Q: The target is a DNA ligase from Eubacteriales, possibly a single domain of it: MLKQPERESRNVNDFFYEMEGRQIQKMNKVLEGVELTKADERTLIWLAGWEESTVDNLLSVIKKAARIRENKKGGYAHKSKCKSEK

The starting binder is a 125-residue nanobody: QVQLQESGGGLVQAGGSLRLSCAASGRTDSISTMGWFRKAPGKEREFVAAIFLSRGRTYYADSVKGRFAFSRDNAKNTVYLQMNSLKPEDTAVYYCVAVPLGHRVSDEEESYHYWGQGTQVTVSS

Modelled complex:
Amino acid sequence: MLKQPERESRNVNDFFYEMEGRQIQKMNKVLEGVELTKADERTLIWLAGWEESTVDNLLSVIKKAARIRENKKGGYAHKSKCKSEK
Amino acid sequence: QVQLQESGGGLVQAGGSLRLSCAASGRTDSISTMGWFRKAPGKEREFVAAIFLSRGRTYYADSVKGRFAFSRDNAKNTVYLQMNSLKPEDTAVYYCVAVPLGHRVSDEEESYHYWGQGTQVTVSS
Repeated sequence: MLKQPERESRNVNDFFYEMEGRQIQKMNKVLEGVELTKADERTLIWLAGWEESTVDNLLSVIKKAARIRENKKGGYAHKSKCKSEK
Repeated sequence: QVQLQESGGGLVQAGGSLRLSCAASGRTDSISTMGWFRKAPGKEREFVAAIFLSRGRTYYADSVKGRFAFSRDNAKNTVYLQMNSLKPEDTAVYYCVAVPLGHRVSDEEESYHYWGQGTQVTVSS
């Protein structure tokens, strides 16, 4: 799970810090169960400061890639079931 | 590769209004965020406001909340800053700014890679 780092607070900085926090929450939801290295964590926290739609597009691509792998696993299992007498 | 051109500055009485415009040109599909900084005499540049171009989410410095408002035209390459209830303290050169895709967004000027030339706003008492 990614943790938002402590940052110096300024009046306007609270809005951007809250944005970073929302980005990290989105990332944690999509990446639930994924083992992350310390380098992965640093990269993802850096990305959490990017504009919201950019992060959403990245997370959408990750979800699409995960569905493709799940579909291949299901398709392979289906083929094996069809050839179970072999 | 993005050029920003401000307009709409001028002289106005305290309590009055101005509308600043910023037109972006060049590789405008390469920016995520547009905004405004200002430089008053004897002061450092300060963040005024920002708008995320994809969804229109806006952020304002506390000193301008409730008085300044973003809007944009249908082309999305031009943003407007409506400045109401102007005070002498709002006197400054106002710079249009932008953040490229793939960069962090914040209220710090280092986040903003593209800067316009500035437009003078003078509020007389």

Where do they meet?

A: On a mostly helical target surface that includes hydrophobic F15, F16, M19, W46 and W50 and acidic E20, E51, E52 and D56. All structures here are computed, and each change in binding reflects a model's assessment of the interface, with nothing measured. Numbering runs sequentially along each chain, without an antibody scheme.

Q: Each round builds on the best design so far, the incumbent. What does G102V/S106G do? In the binder's CDR3, G102 grazes target W46 and W50, and S106 grazes target F16.

A: Predicted affinity increases, and both substitutions carry forward. V102 rests against target W50, while G106 stays marginal. Binder F52 and R57 gain contact with target F15, and binder Y59 hydrogen-bonds to target N13, though a few other contacts disappear. Valine plausibly helps by covering the tryptophan ring, but either substitution could be responsible.

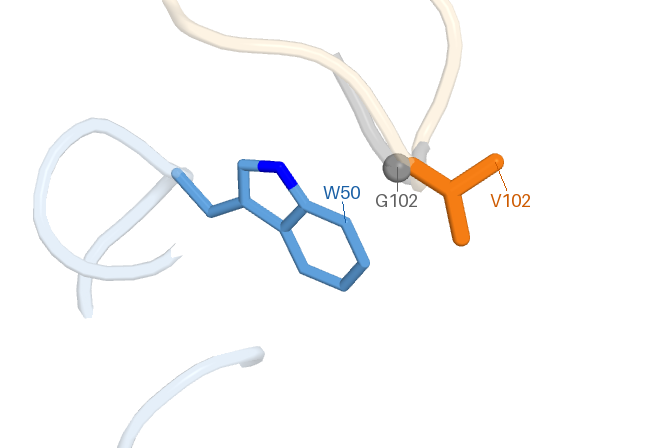
G102V beside target W50, with the old side chain gray, the new one orange and the target blue. Only one of the repeated predictions is pictured each time, with dashes for its possible hydrogen bonds; some don't hold up in repeat predictions, and the text doesn't count them.

Q: And F52I? In CDR2, F52 lies against target F15, F16, M19 and E51.

A: Predicted affinity decreases sharply, so F52 stays. The variant has no reliable placement on the target. Isoleucine probably cannot span the patch that the broad ring covers.

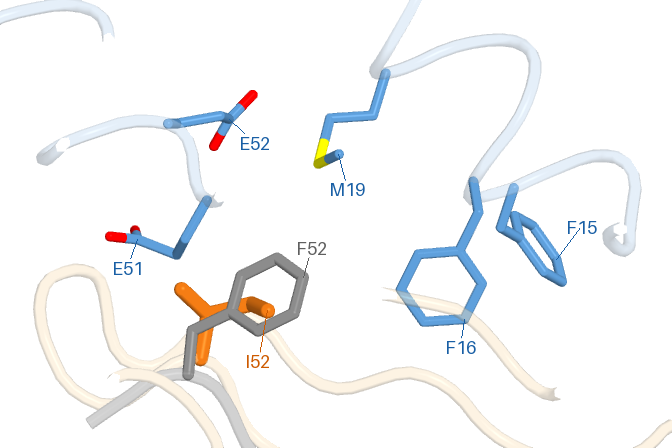
F52I with target F15, F16, M19, E51 and E52.

Q: What about H103P/G106S in CDR3? H103 only brushes target W46 and W50, as G106 does target F16.

A: There is a large decrease in predicted affinity, and the pair is dropped. No dependable complex emerges. Proline might distort the loop, though its effect cannot be separated from the return to serine.

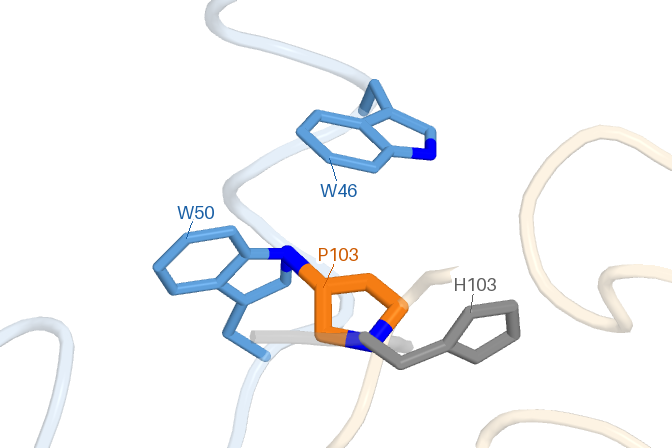
H103P near target W46 and W50.

Q: How does R104K/E108G fare? In CDR3, R104 forms a salt bridge with target E20, hydrogen-bonds to the target backbone at I45 and W46, and lies against W46 and G49. Binder E108 hardly reaches target N11.

A: Predicted affinity decreases steeply, and the incumbent stands. The binding geometry becomes uncertain. Lysine keeps the charge but may miss arginine's spread of hydrogen bonds, and the glycine could also loosen the loop.

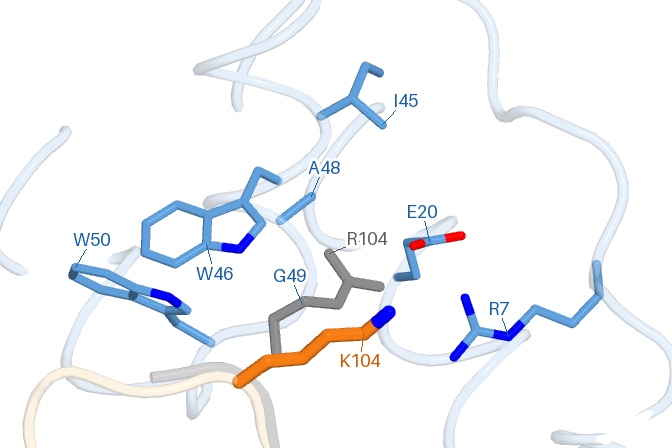
R104K among target residues including E20, I45, W46 and G49.

Q: What happens with S32T, in CDR1, where serine sits against target E51?

A: Serine stays, because predicted affinity decreases. Threonine touches the same glutamate, so the contacts do not explain the difference.

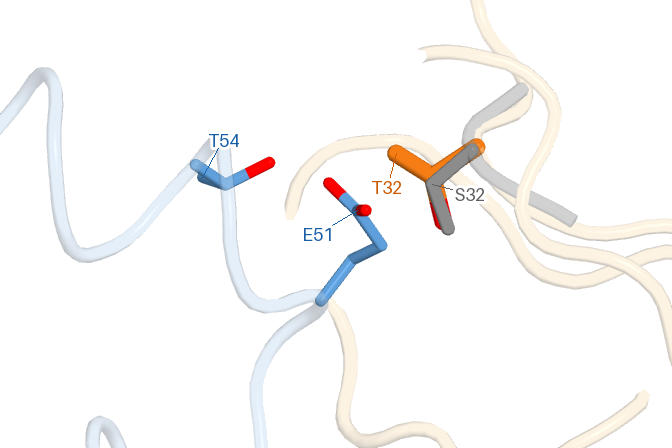
S32T beside target E51 and T54.

Q: And Y59M/G106K? In CDR2, Y59 hydrogen-bonds to target N13 and lies against N13, F15 and F16. Binder G106 skims that same F16.

A: The pair brings a large decrease in predicted affinity and is discarded. The model cannot settle on a bound arrangement. Losing the ring, crowding a lysine in near target F16, or both could be responsible.

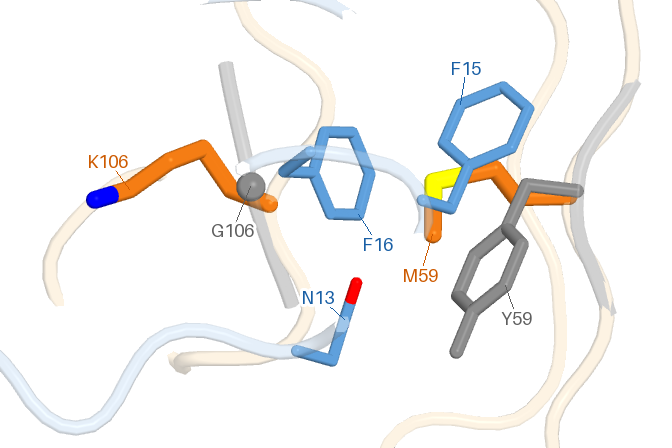
Y59M/G106K laid onto the incumbent's pose, with target N13, F15 and F16.

Q: What of T58V? This CDR2 threonine has only glancing contact with target F15.

A: Predicted affinity decreases, leaving T58 in place. Valine makes no consistent target contact. Binder Y59 loses its hold on target N13 and binder D107 shifts its hydrogen bond to that residue's backbone, while binder S54 gains one to target E51. The cost may be indirect, through repositioned neighbors.

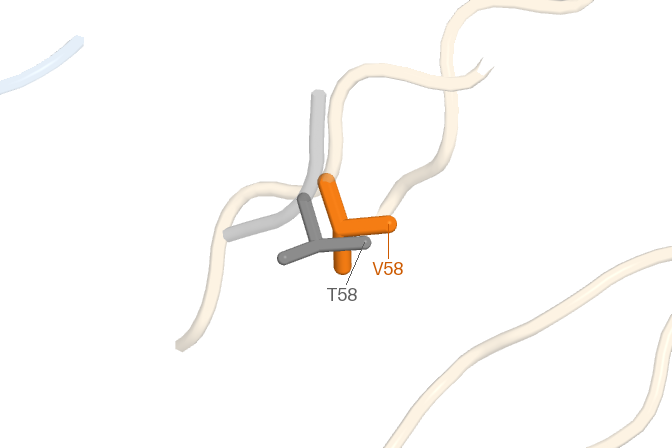
T58V, with no target residue close enough to draw.

Q: How about V102Y, where the valine leans on target W50?

A: It decreases predicted affinity, so valine is retained. Tyrosine reaches both W50 and T54 on the target, but among other shifts, binder F52 and R57 lose target F15. The larger ring may nudge the nanobody away from that patch.

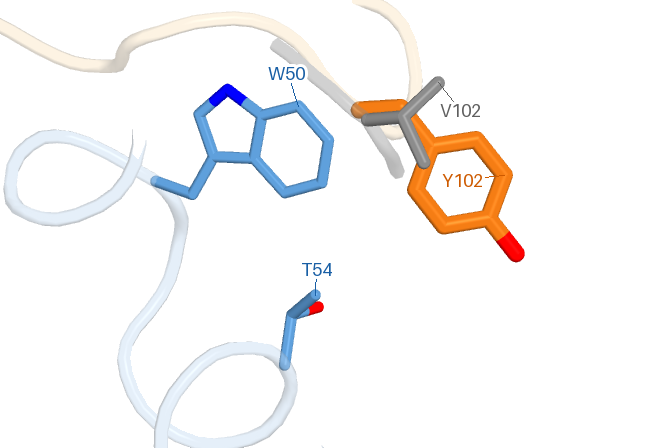
V102Y with target W50 and T54.

Q: What does R57Y do? In CDR2, R57 touches target F15 and forms a salt bridge with target E52, while sitting near the target's like-charged R22.

A: Predicted affinity decreases greatly, and arginine stays. The variant cannot be placed with confidence. The salt bridge is probably worth more than relief from the nearby positive charge, or the ring may fit poorly.

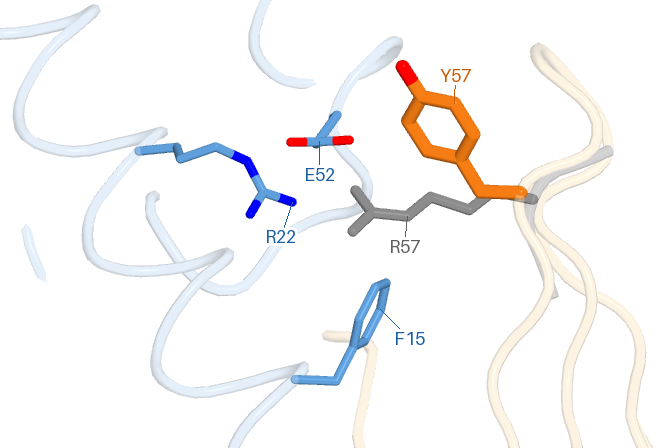
R57Y with target F15, R22 and E52.

Q: And L101Y/V105Q, in CDR3? L101 grazes target W50 and T54. V105 nestles against target F16, M19 and E51, and shares a backbone hydrogen bond with target G49.

A: A steep decrease in predicted affinity rules the pair out. No clear binding mode remains. Polar glutamine may suit the valine's largely hydrophobic niche badly, although the tyrosine could contribute.

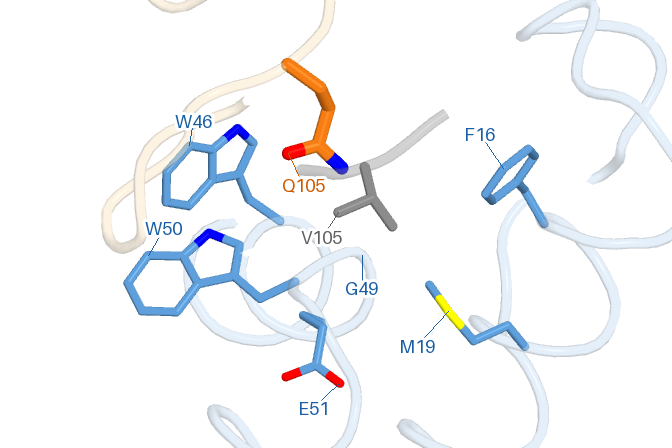
V105Q laid onto the incumbent's pose, with target residues including F16, M19, G49 and E51.

Q: What about S32W/G106R? S32 contacts target E51, and G106 lies at the edge of target F16.

A: Predicted affinity decreases sharply, and neither is kept. The modelled complex is unreliable. Both substitutions put bulky side chains in place of tiny ones, so crowding at either site is plausible.

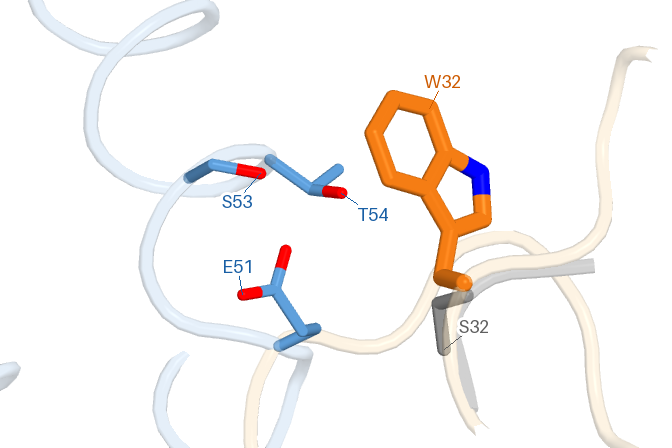
S32W laid onto the incumbent's pose, with target E51, S53 and T54.

Q: How does S54E fare? This CDR2 serine hydrogen-bonds to target S53.

A: Predicted affinity increases, and E54 joins the incumbent. The glutamate rests against target S53 without that hydrogen bond. It forms no salt bridge and the nearby surface is acidic, so the contacts offer no clear explanation.

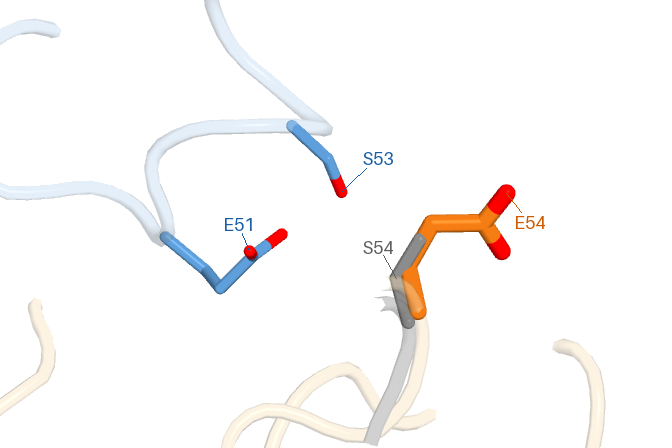
S54E beside target E51 and S53.

Q: And R57K/V102S? R57 pairs with target E52 and touches target F15, while V102 meets target W50.

A: The incumbent holds, as predicted affinity decreases. Lysine preserves the salt bridge and the F15 contact, serine still touches W50, and binder D107 gains contact with target F16. Serine may cover the tryptophan less well, or lysine may be an imperfect stand-in for arginine.

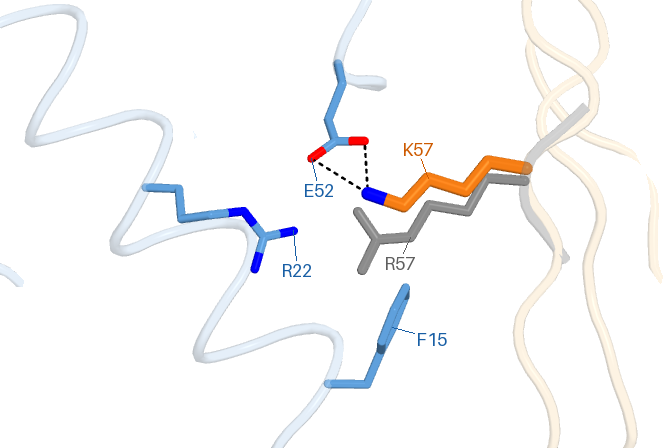
R57K with target F15, R22 and E52.

Q: What happens with F52L? The ring now contacts target F15, F16, M19, E51 and E52.

A: Leucine greatly decreases predicted affinity and is rejected. It gives no trustworthy placement. As with isoleucine, hydrophobicity alone seems insufficient, which points to the ring's size and flat shape.

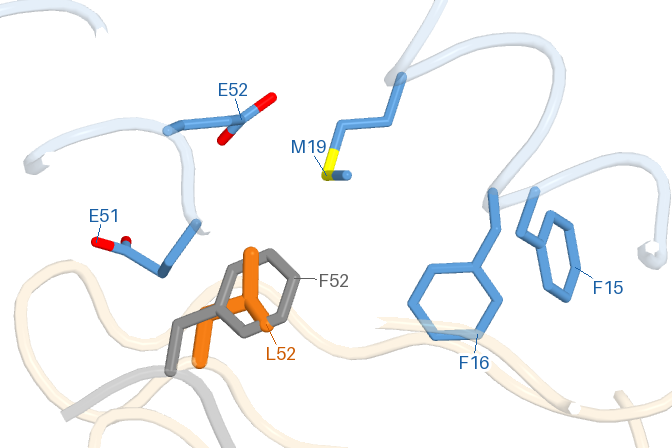
F52L with target F15, F16, M19, E51 and E52.

Q: How about Y59I? The tyrosine still hydrogen-bonds to target N13 and contacts N13, F15 and F16.

A: Predicted affinity increases, making this the new incumbent. I59 gives up target N13 but keeps F15 and F16, and the binder's framework residue F47 regains contact with F16. Hydrophobic fit seems to matter more here than the hydrogen bond. Tyrosine's loss alone therefore probably does not explain the Y59M/G106K result.

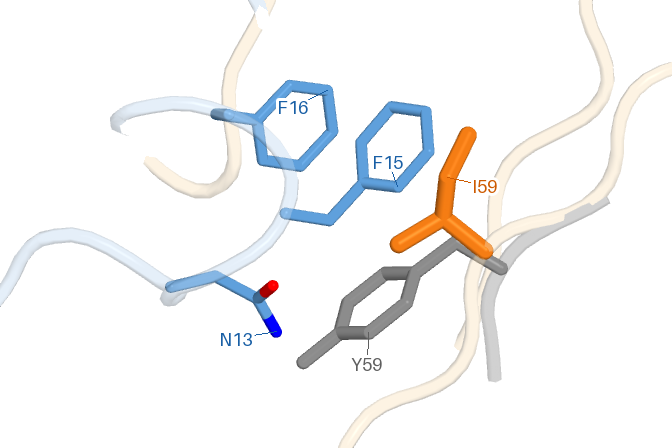
Y59I with target N13, F15 and F16.

Q: And F52K, replacing the ring that sits among target F15, F16, M19, E51 and E52?

A: The decrease in predicted affinity is large, and phenylalanine remains. No convincing complex forms in the model. Despite the nearby glutamates, lysine likely fails to replace the ring's packing and brings charge into a greasy patch.

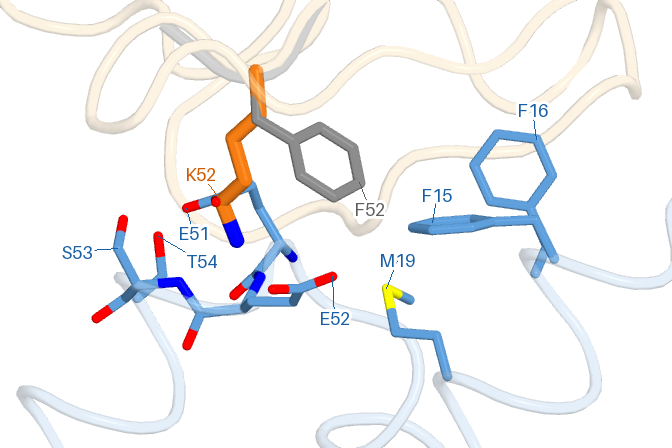
F52K laid onto the incumbent's pose, with target residues including F15, F16, M19, E51 and E52.

Q: What does R104M do? The arginine still engages target E20 and the target backbone at I45 and W46.

A: Predicted affinity decreases steeply, so R104 is kept. The variant's position is uncertain. Methionine is long but can supply neither the salt bridge nor those hydrogen bonds, suggesting that the polar interactions matter.

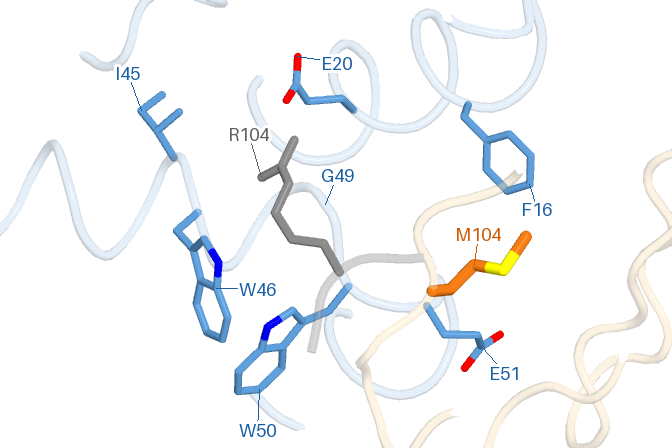
R104M laid onto the incumbent's pose, with target residues including E20, I45 and W46.

Q: What of R57D/H103M? R57 contacts target F15 and E52, and H103 lightly touches target W46 and W50.

A: Together they sharply decrease predicted affinity and are set aside. The contacts cannot be read reliably. Aspartate may repel target E52, though methionine's share is unknown.

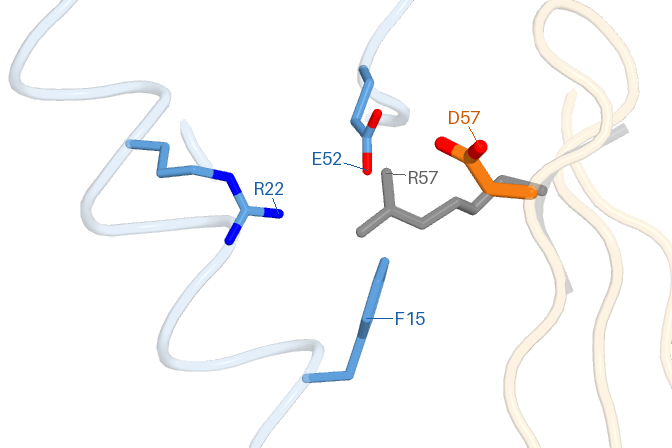
R57D laid onto the incumbent's pose, with target F15, R22 and E52.

Q: And R104Y/G106S? R104 links target E20 with the target backbone at I45 and W46, while G106 just brushes target F16.

A: Predicted affinity decreases greatly, leaving the incumbent unchanged. The model finds no secure arrangement. Tyrosine probably cannot reproduce arginine's charged network, though the serine may also matter.

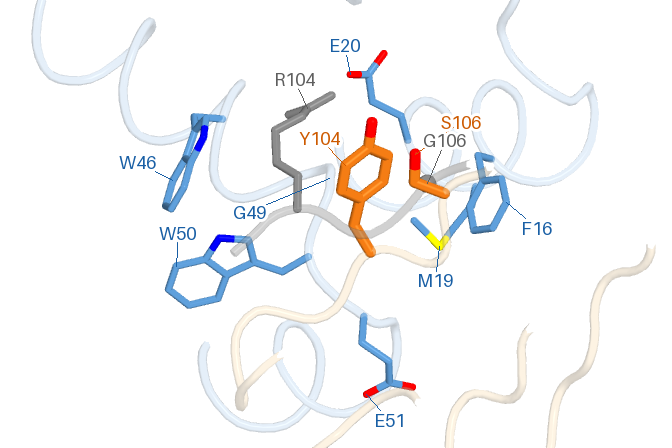
R104Y/G106S laid onto the incumbent's pose, with target residues including F16, E20, W46 and G49.

Q: Which design is best overall?

A: The one carrying S54E/Y59I/G102V/S106G: QVQLQESGGGLVQAGGSLRLSCAASGRTDSISTMGWFRKAPGKEREFVAAIFLERGRTIYADSVKGRFAFSRDNAKNTVYLQMNSLKPEDTAVYYCVAVPLVHRVGDEEESYHYWGQGTQVTVSS

Its predicted affinity shows a large increase over the start, and its modelled interface is moderately confident.

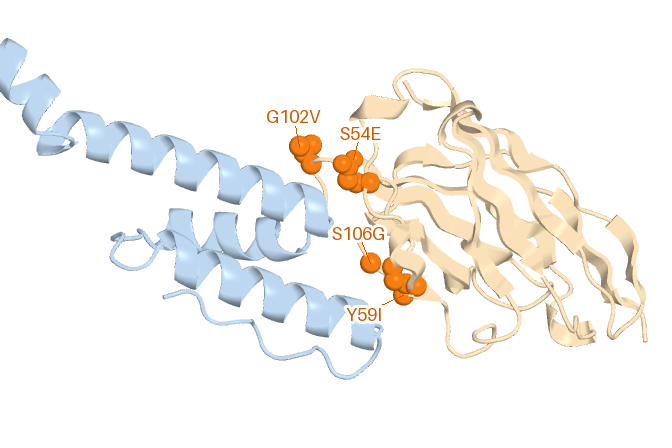
The final complex, with the target pale blue, the binder pale orange and side chains that differ from the start as orange spheres.

Q: What does this target want from a binder?

A: The predictions favor hydrophobic cover over target F15, F16 and M19, supplied by an aromatic ring at binder position 52, isoleucine at 59 and valine at 105. Around that patch they favor binder arginines facing acids: R104 with target E20 and the nearby backbone, and R57 with target E52. Binder R55 also pairs with target D56, though it is never varied. The preferred design has a compact valine at 102 against target W50, glycine at 106 and glutamate at 54, although the glycine's own contribution is unresolved and the glutamate's is unexplained.

The clearest things to avoid, by these predictions, are aliphatic or charged replacements for binder F52 and the loss of R104 or R57. Threonine at 32, valine at 58 and tyrosine at 102 carry smaller penalties. Long, positively charged residues at 106 are suspect, but appear only alongside other substitutions.